Researcher: The target is a 4Fe-4S ferredoxin-type domain-containing protein.

Target sequence: MNKNSTTGCNQPPGVIVPVVDLKRCEGKGDCLDVCPENVFTIRRIDDADYAPLGLLNKLKLRVHGMQVAYTPNADACRACGLCVTACPERAITLARAAS

Starting minibinder: GYEPLLENAEIIAQMSDDQLVEGVLNDPSNADILFDSYLKFQRRYRKREKSRRARRVFRVSKRKIYRLLRRLRKYKDNPEIQRRLRYYRRRLNQ

Predicted complex (target, then binder):
Amino acid sequence: MNKNSTTGCNQPPGVIVPVVDLKRCEGKGDCLDVCPENVFTIRRIDDADYAPLGLLNKLKLRVHGMQVAYTPNADACRACGLCVTACPERAITLARAAS
Amino acid sequence: GYEPLLENAEIIAQMSDDQLVEGVLNDPSNADILFDSYLKFQRRYRKREKSRRARRVFRVSKRKIYRLLRRLRKYKDNPEIQRRLRYYRRRLNQ
């Protein structure tokens, strides 16, 4: 009965974590605002992440101020899904952590 | 500042016509990014001393933007594209 409750999504930390699509992210910070575990930070995209982007994505980032969401505290994520629903750009998905 | 606007228009100049069209087809709001970036550069370009680089970027980005505008006309069953074409066609003629 309670398997469908969104409020009961308390997974072990760091097993399922958010992944940010840098091609969609506009750095608005809704994910930061809603995350109870402080997984996200909004900051200027790293040069290494920017350089391989296509020209249109580079222009989009320049227009939006070069800000994107990173997940430095992904190991604290409990997979509640609030960031996925809150992102206006649909830039965030949940996935099993790579390590 | 003027230099960031020139740099943004230079990115438009580097894109192929097919890349520009595909970008808008994938997401019509990309037209806003492309046309507004060019228009902001155009406004500042007209009011400044013009380097060889700026003249080249203006000429090429203008050609790319007008070709994009023309090619998007064929997508008549996409209201988000057509609404933006009406808006930007007017803005580009000012």

Modeller: Every structure and every effect on binding here comes from computational prediction, with nothing measured.

Researcher: Will the target be bound less tightly with tyrosine in place of the binder's Ile11?

Modeller: No, more tightly, by prediction. In helix 1, Ile11 rests against the target's Leu55 and Leu59. Tyrosine keeps both, reaches Lys58 and Arg62, and hydrogen-bonds to Tyr50, so its larger, polar-tipped ring probably helps. Elsewhere, binder Asp27 gains a salt bridge to target Lys60, while binder Ile12 eases off Leu59. The change is kept.

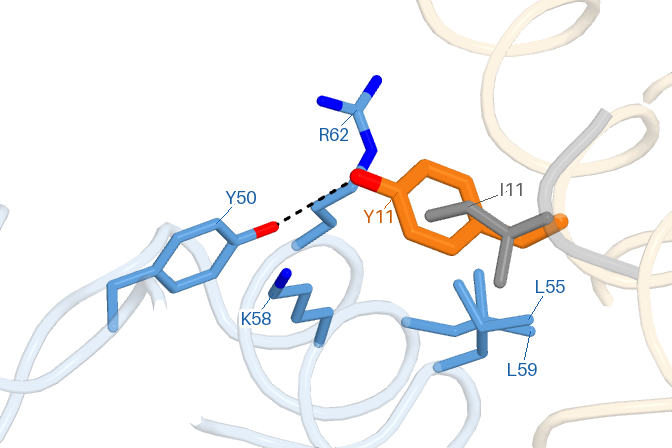
Tyrosine (orange) replaces binder Ile11 (gray), with target Tyr50, Leu55, Lys58, Leu59 and Arg62 in blue. These views use one predicted model apiece and draw its polar contacts as dashes; the text counts only contacts that most of the models share.

Researcher: I'm worried serine in place of Tyr11 might wreck binding. Should I be?

Modeller: Binding is predicted to worsen, yes. Serine hydrogen-bonds to target Arg62 but gives up the ring's packing and the bond to Tyr50. Binder Pro4 and Glu7 also lose their links to Arg62. Tyr11 stays.

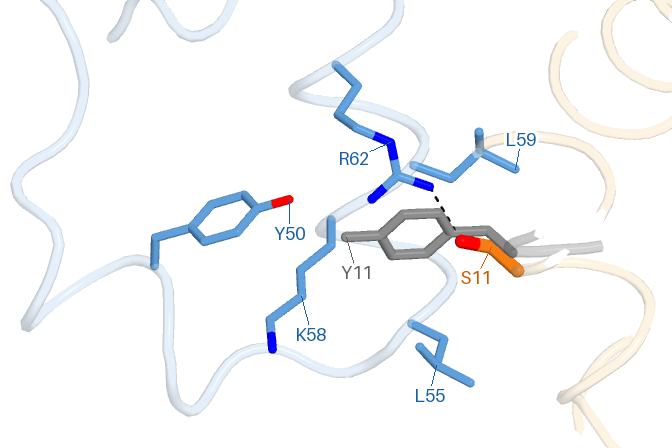
Serine replaces binder Tyr11 near target Tyr50, Leu55, Leu59 and Arg62.

Researcher: How does glutamine in place of Asp27 alter the way the binder recognises the target?

Modeller: Predicted recognition worsens sharply. This loop aspartate pairs with target Lys60, and the mutant has no reliable placement on the target. Losing the charge may be the cause in this setting. Asp27 stays.

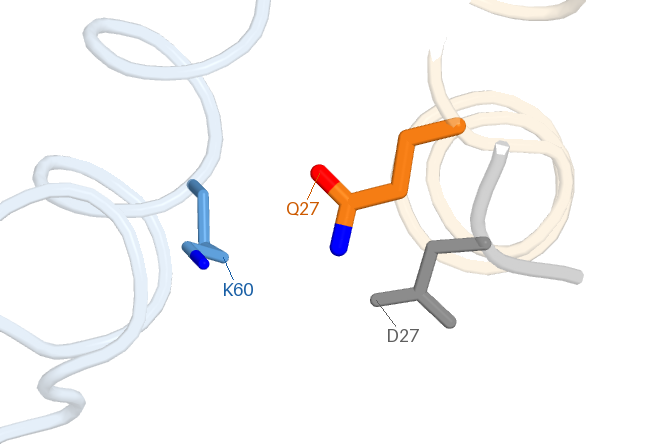
Glutamine replaces binder Asp27 near target Lys60.

Researcher: Does leucine in place of Met15, with arginine in place of Leu69, leave affinity intact?

Modeller: No, predicted affinity drops steeply. Met15, in a loop, touches target Leu55 and Leu56, whereas leucine reaches only Leu55. Binder Tyr11 gains a bond to Leu55's backbone, but Pro4, Glu7 and Asn8 lose their links to target Arg62. Position 69, in helix 4, makes no lasting contact either way. Neither change can be blamed alone, and both are dropped.

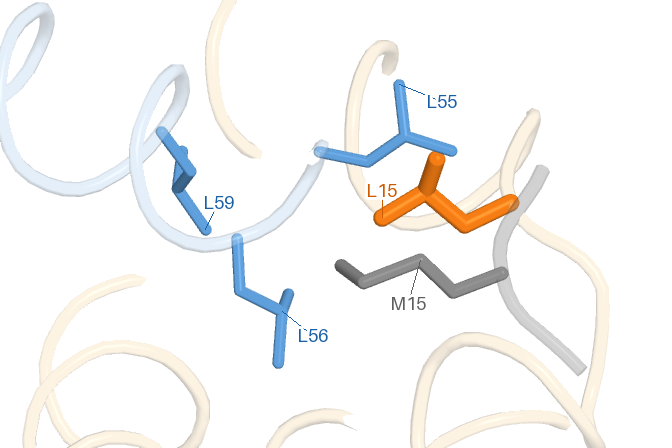
Leucine replaces binder Met15 near target Leu55, Leu56 and Leu59.

Researcher: Will the target be bound less tightly with serine in place of Tyr11 and glutamine in place of Asp27 together?

Modeller: No, tighter binding is predicted, although each change hurts alone. Ser11 lacks tyrosine's reach but touches target Leu55 and Leu59 and hydrogen-bonds to Arg62. Gln27 trades the salt bridge for hydrogen bonds to target Lys60, Glu89 and the backbone of Arg24, against which it also lies.

The backbone of binder Asn26 now bonds to Arg24 too, and binder Ser29 to target Glu26 and Glu89, while binder Pro4 and Glu7 lose their bonds to Arg62. Perhaps the smaller serine lets the binder settle where glutamine can build this network. This becomes the best design so far.

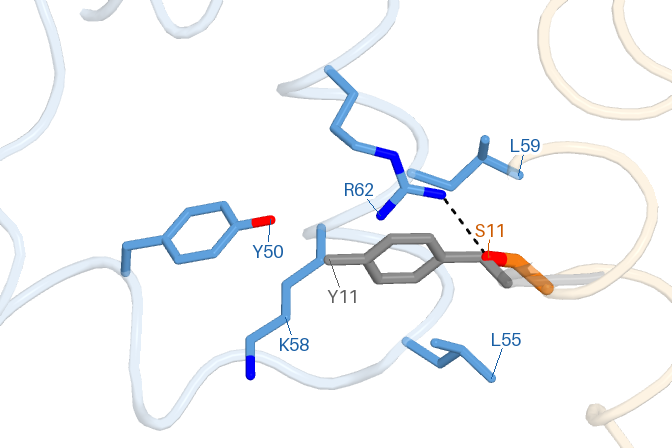
Serine replaces binder Tyr11 beside target Leu55, Leu59 and Arg62.

Researcher: Should I worry about threonine in place of Asn8, with glutamine in place of Met15?

Modeller: Yes, binding is predicted to worsen greatly. Asn8, in helix 1, touches target Leu59 and hydrogen-bonds to Arg62, while Met15 covers Leu55 and Leu56. No dependable complex emerges to show which loss matters. Neither change is kept.

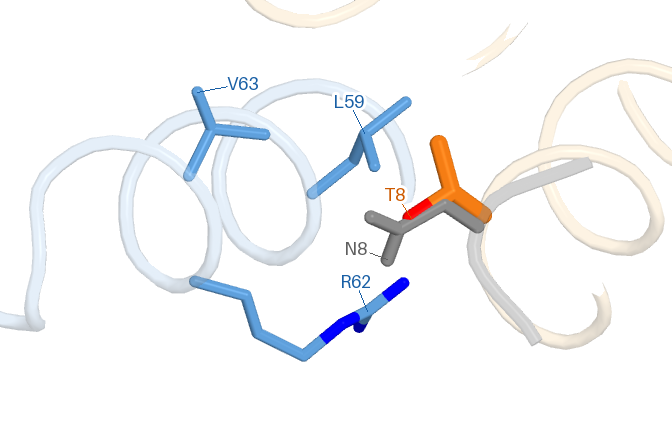
Threonine replaces binder Asn8, overlaid on the earlier pose near target Leu59, Arg62 and Val63.

Researcher: How does leucine in place of Arg71 alter recognition?

Modeller: Modelled recognition becomes much poorer. Arg71, in helix 4, has no stable contact with the target, yet the mutant cannot be placed with confidence. The contacts don't explain this. Arg71 stays.

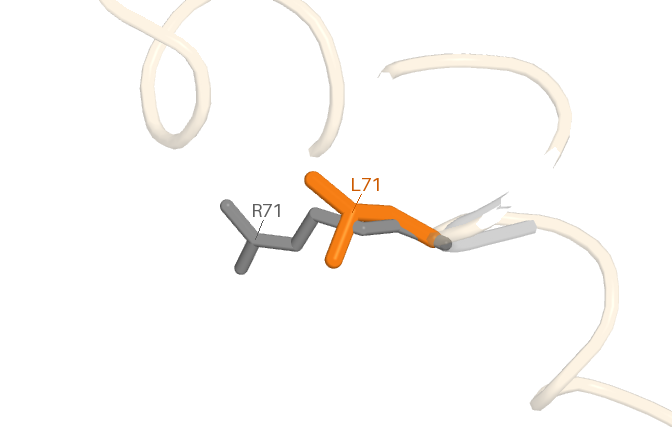
Leucine replaces binder Arg71, overlaid on the earlier pose with no target residue close enough to draw.

Researcher: Is affinity intact with aspartate in place of Asn8 and valine in place of Ile12?

Modeller: No, computed affinity falls a long way, and the binder's position becomes uncertain. Asn8 contacts target Leu59 and Arg62, while Ile12, also in helix 1, only grazes Leu59. A charge beside that leucine may be costly, but the two effects cannot be separated. Both changes are discarded.

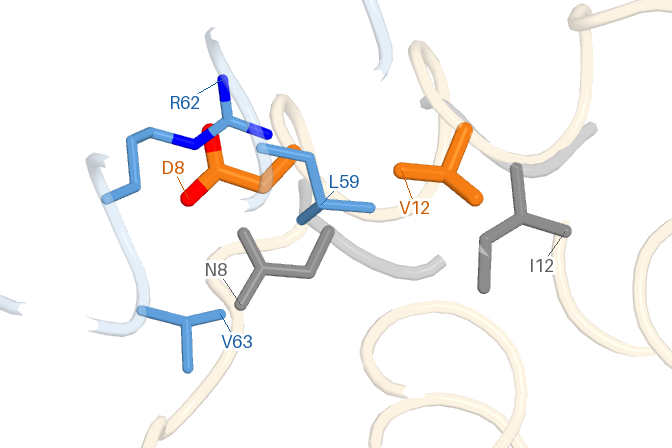
Aspartate and valine replace binder Asn8 and Ile12, overlaid on the earlier pose near target Leu59, Arg62 and Val63.

Researcher: Will the target be held less tightly with methionine in place of Asn8?

Modeller: Yes, far less tightly in the prediction. Methionine still touches target Leu59 but loses the hydrogen bond to Arg62, and binder Asn30 loses its bond to target Lys60. Packing alone seems insufficient here, so Asn8 stays.

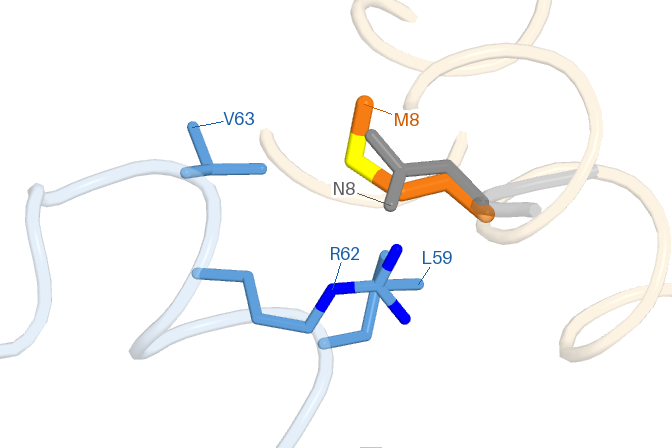
Methionine replaces binder Asn8 near target Leu59, Arg62 and Val63.

Researcher: Should I worry about glutamine in place of Met15 on its own?

Modeller: Yes, binding is predicted to be much weaker, with no convincing bound arrangement. Glutamine is about as long as methionine, but its polar amide probably suits target Leu55 and Leu56 poorly. Met15 remains.

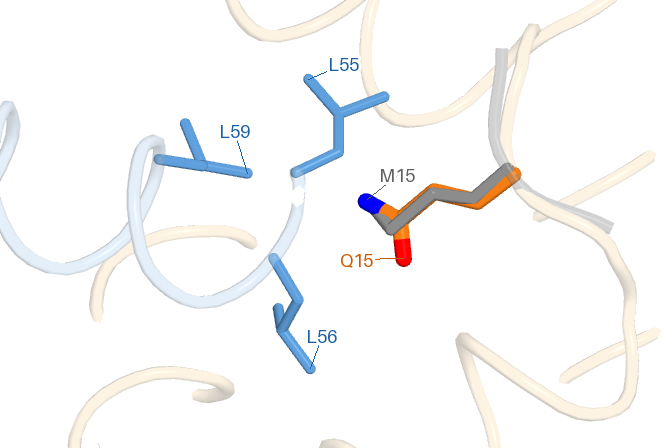
Glutamine replaces binder Met15, overlaid on the earlier pose near target Leu55, Leu56 and Leu59.

Researcher: How do valine in place of Glu7 and methionine in place of Ile12 alter recognition?

Modeller: Predicted recognition deteriorates badly, leaving no trustworthy complex. In helix 1, Glu7 only brushes target Arg62, and Ile12 only brushes Leu59. Such faint contacts don't account for the result. The pair is dropped.

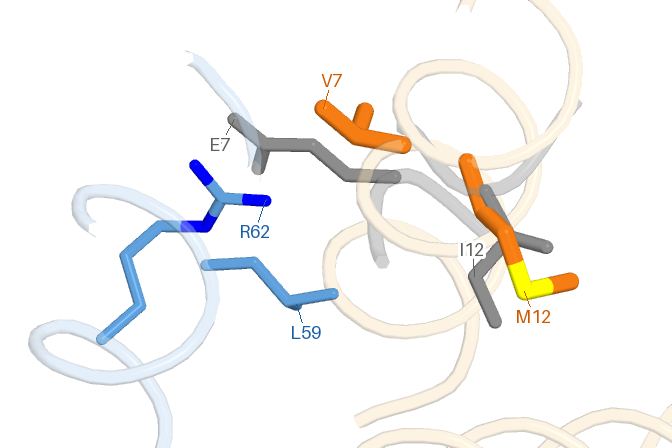
Valine and methionine replace binder Glu7 and Ile12, overlaid on the earlier pose near target Leu59 and Arg62.

Researcher: Does isoleucine in place of Gln27 leave affinity intact?

Modeller: No, expected affinity plunges, and no clear binding mode appears. Isoleucine's side chain cannot make glutamine's hydrogen bonds to target Arg24, Lys60 and Glu89, which is the likely reason. Gln27 stays.

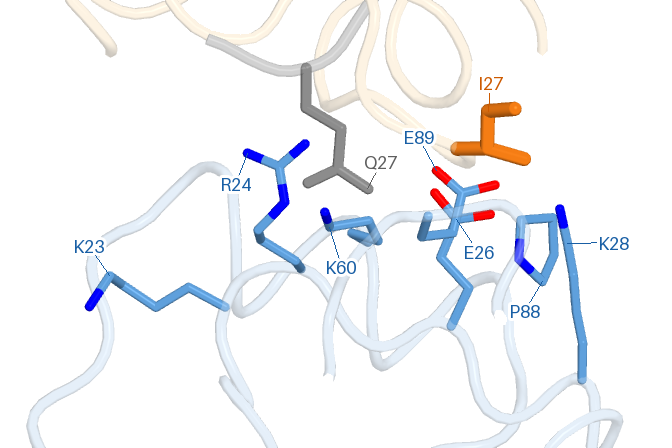
Isoleucine replaces binder Gln27, overlaid on the earlier pose near target Arg24, Lys60 and Glu89.

Researcher: Will binding be looser with histidine in place of Ile33?

Modeller: Yes, it is predicted to be much looser. From helix 3, Ile33 lies against target Leu59, Lys60, Val63 and His64. The mutant finds no reliable fit, perhaps because a rigid, polar ring sits badly there. Histidine is set aside.

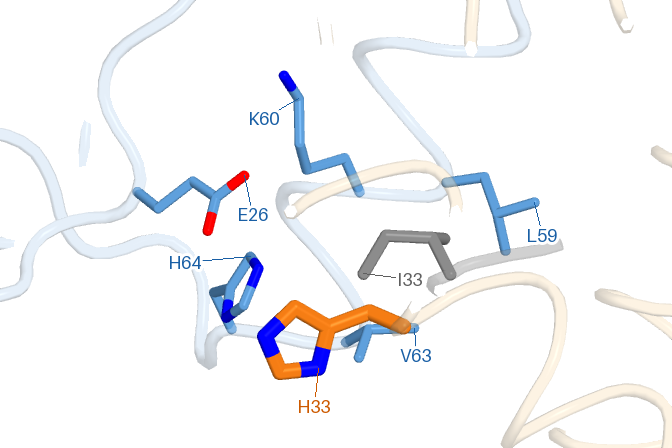
Histidine replaces binder Ile33, overlaid on the earlier pose near target Leu59, Lys60, Val63 and His64.

Researcher: I'm worried valine in place of Ile33 might wreck binding. Should I be?

Modeller: No, it is predicted to enhance binding. Valine keeps target Leu59 and Lys60 while giving up Val63 and His64. The contacts alone don't explain the gain, though a smaller side chain that is still branched and nonpolar may fit more comfortably. Val33 joins the best design so far.

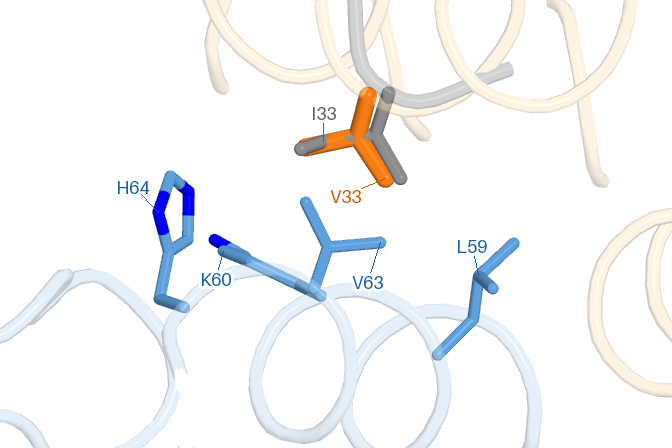
Valine replaces binder Ile33 near target Leu59, Lys60, Val63 and His64.

Researcher: How do glutamate in place of Ser11 and glutamine in place of Leu34 alter recognition?

Modeller: Modelled recognition is far worse, and the docking is uncertain. Ser11 contacts target Leu55, Leu59 and Arg62, and Leu34, in helix 3, rests on Leu56. Both changes bring long polar groups toward leucines, so either could be responsible. Neither is kept.

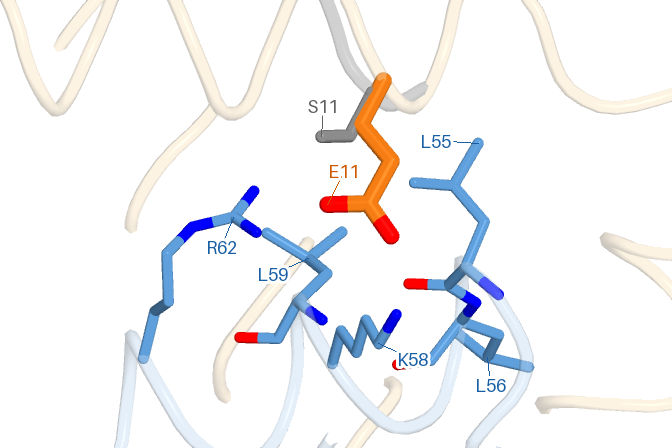
Glutamate replaces binder Ser11, overlaid on the earlier pose near target Leu55, Leu59 and Arg62.

Researcher: Is affinity intact with phenylalanine in place of Glu7 and alanine in place of Ser11?

Modeller: No, predicted affinity drops heavily. Phenylalanine leans on target Arg62, which Glu7 hardly reaches. Alanine, however, loses serine's bond to Arg62 and its contact with Leu59, and only skims Leu55. Those losses may outweigh the new packing, though neither change is isolated. Both are dropped.

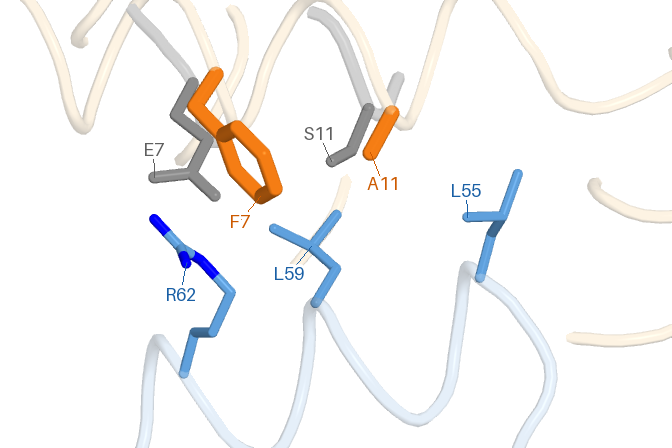
Phenylalanine and alanine replace binder Glu7 and Ser11 near target Leu55, Leu59 and Arg62.

Researcher: Will the target be bound less tightly with phenylalanine in place of Glu7 and methionine in place of Gly23?

Modeller: Yes, far less tightly by prediction, with no credible placement. Glu7 grazes target Arg62, and Gly23, in helix 2, grazes Leu56. Added bulk at either site might crowd the interface. Neither change carries forward.

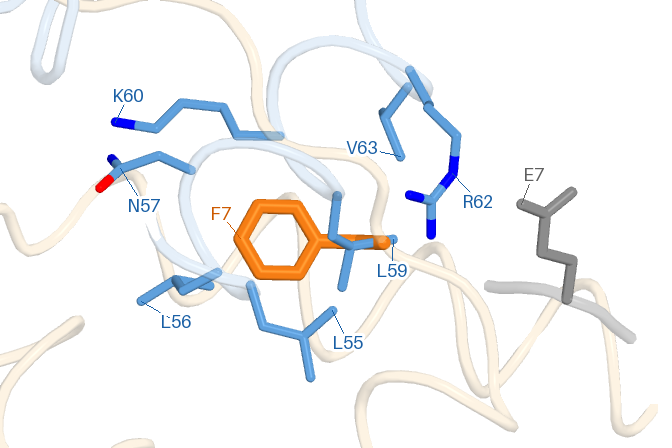
Phenylalanine replaces binder Glu7, overlaid on the earlier pose with target Leu56, Leu59 and Arg62.

Researcher: Should I worry about arginine in place of Gln27?

Modeller: Yes, binding is predicted to suffer severely, and the complex is poorly defined. Glutamine bonds to target Arg24, Lys60 and Glu89. Arginine is longer and positively charged, so the first two may repel it. Gln27 stays.

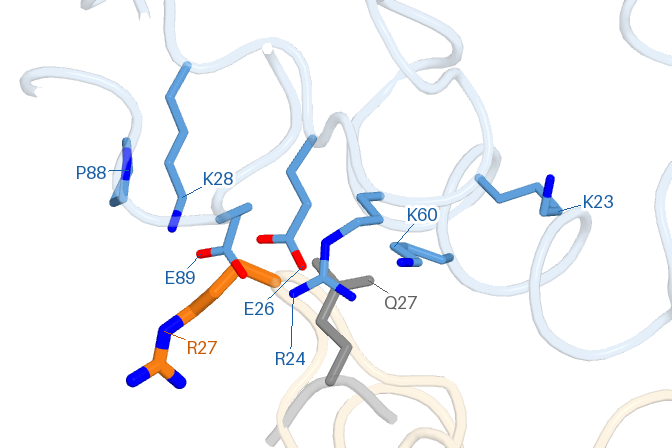
Arginine replaces binder Gln27, overlaid on the earlier pose near target Lys23, Arg24, Lys60 and Glu89.

Researcher: Which design comes out best overall?

Modeller: The one carrying Ser11, Gln27 and Val33. It has a confidently modelled interface and is predicted to bind far better than the start.

Final sequence: GYEPLLENAESIAQMSDDQLVEGVLNQPSNADVLFDSYLKFQRRYRKREKSRRARRVFRVSKRKIYRLLRRLRKYKDNPEIQRRLRYYRRRLNQ

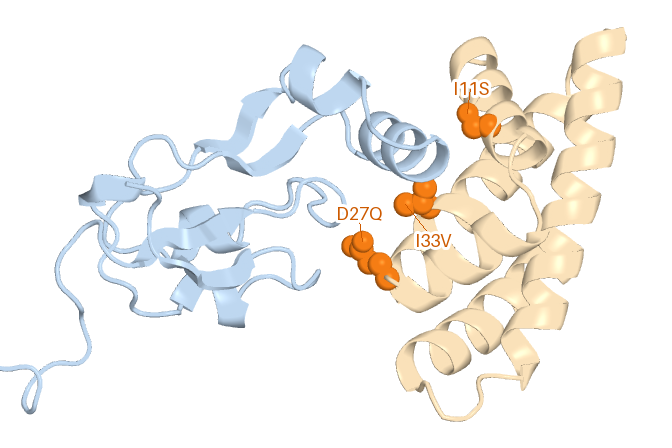
The whole final complex shows the target in pale blue and the binder in pale orange, with side chains that differ from the start as orange spheres.

Researcher: What does this target want from a binder?

Modeller: The predictions favor nonpolar cover for the target's helical Leu55, Leu56 and Leu59, supplied by binder Met15, Leu34 and a compact Val33. Around that patch they favor small polar residues that both pack and hydrogen-bond: binder Asn8 and Ser11 bond to target Arg62, and binder Asn30 to target Lys60. For the target's charged loop residues Arg24, Glu26 and Glu89, they favor neutral hydrogen-bonding partners, namely binder Gln27, Ser29 and the Asn26 backbone. Ser11 and Gln27 are favored as a pair, since each alone is a setback.

They disfavor methionine at binder position 8, glutamine at 15, isoleucine or arginine at 27, and histidine at 33. They also suggest caution away from the interface, where leucine in place of the binder's Arg71 is costly.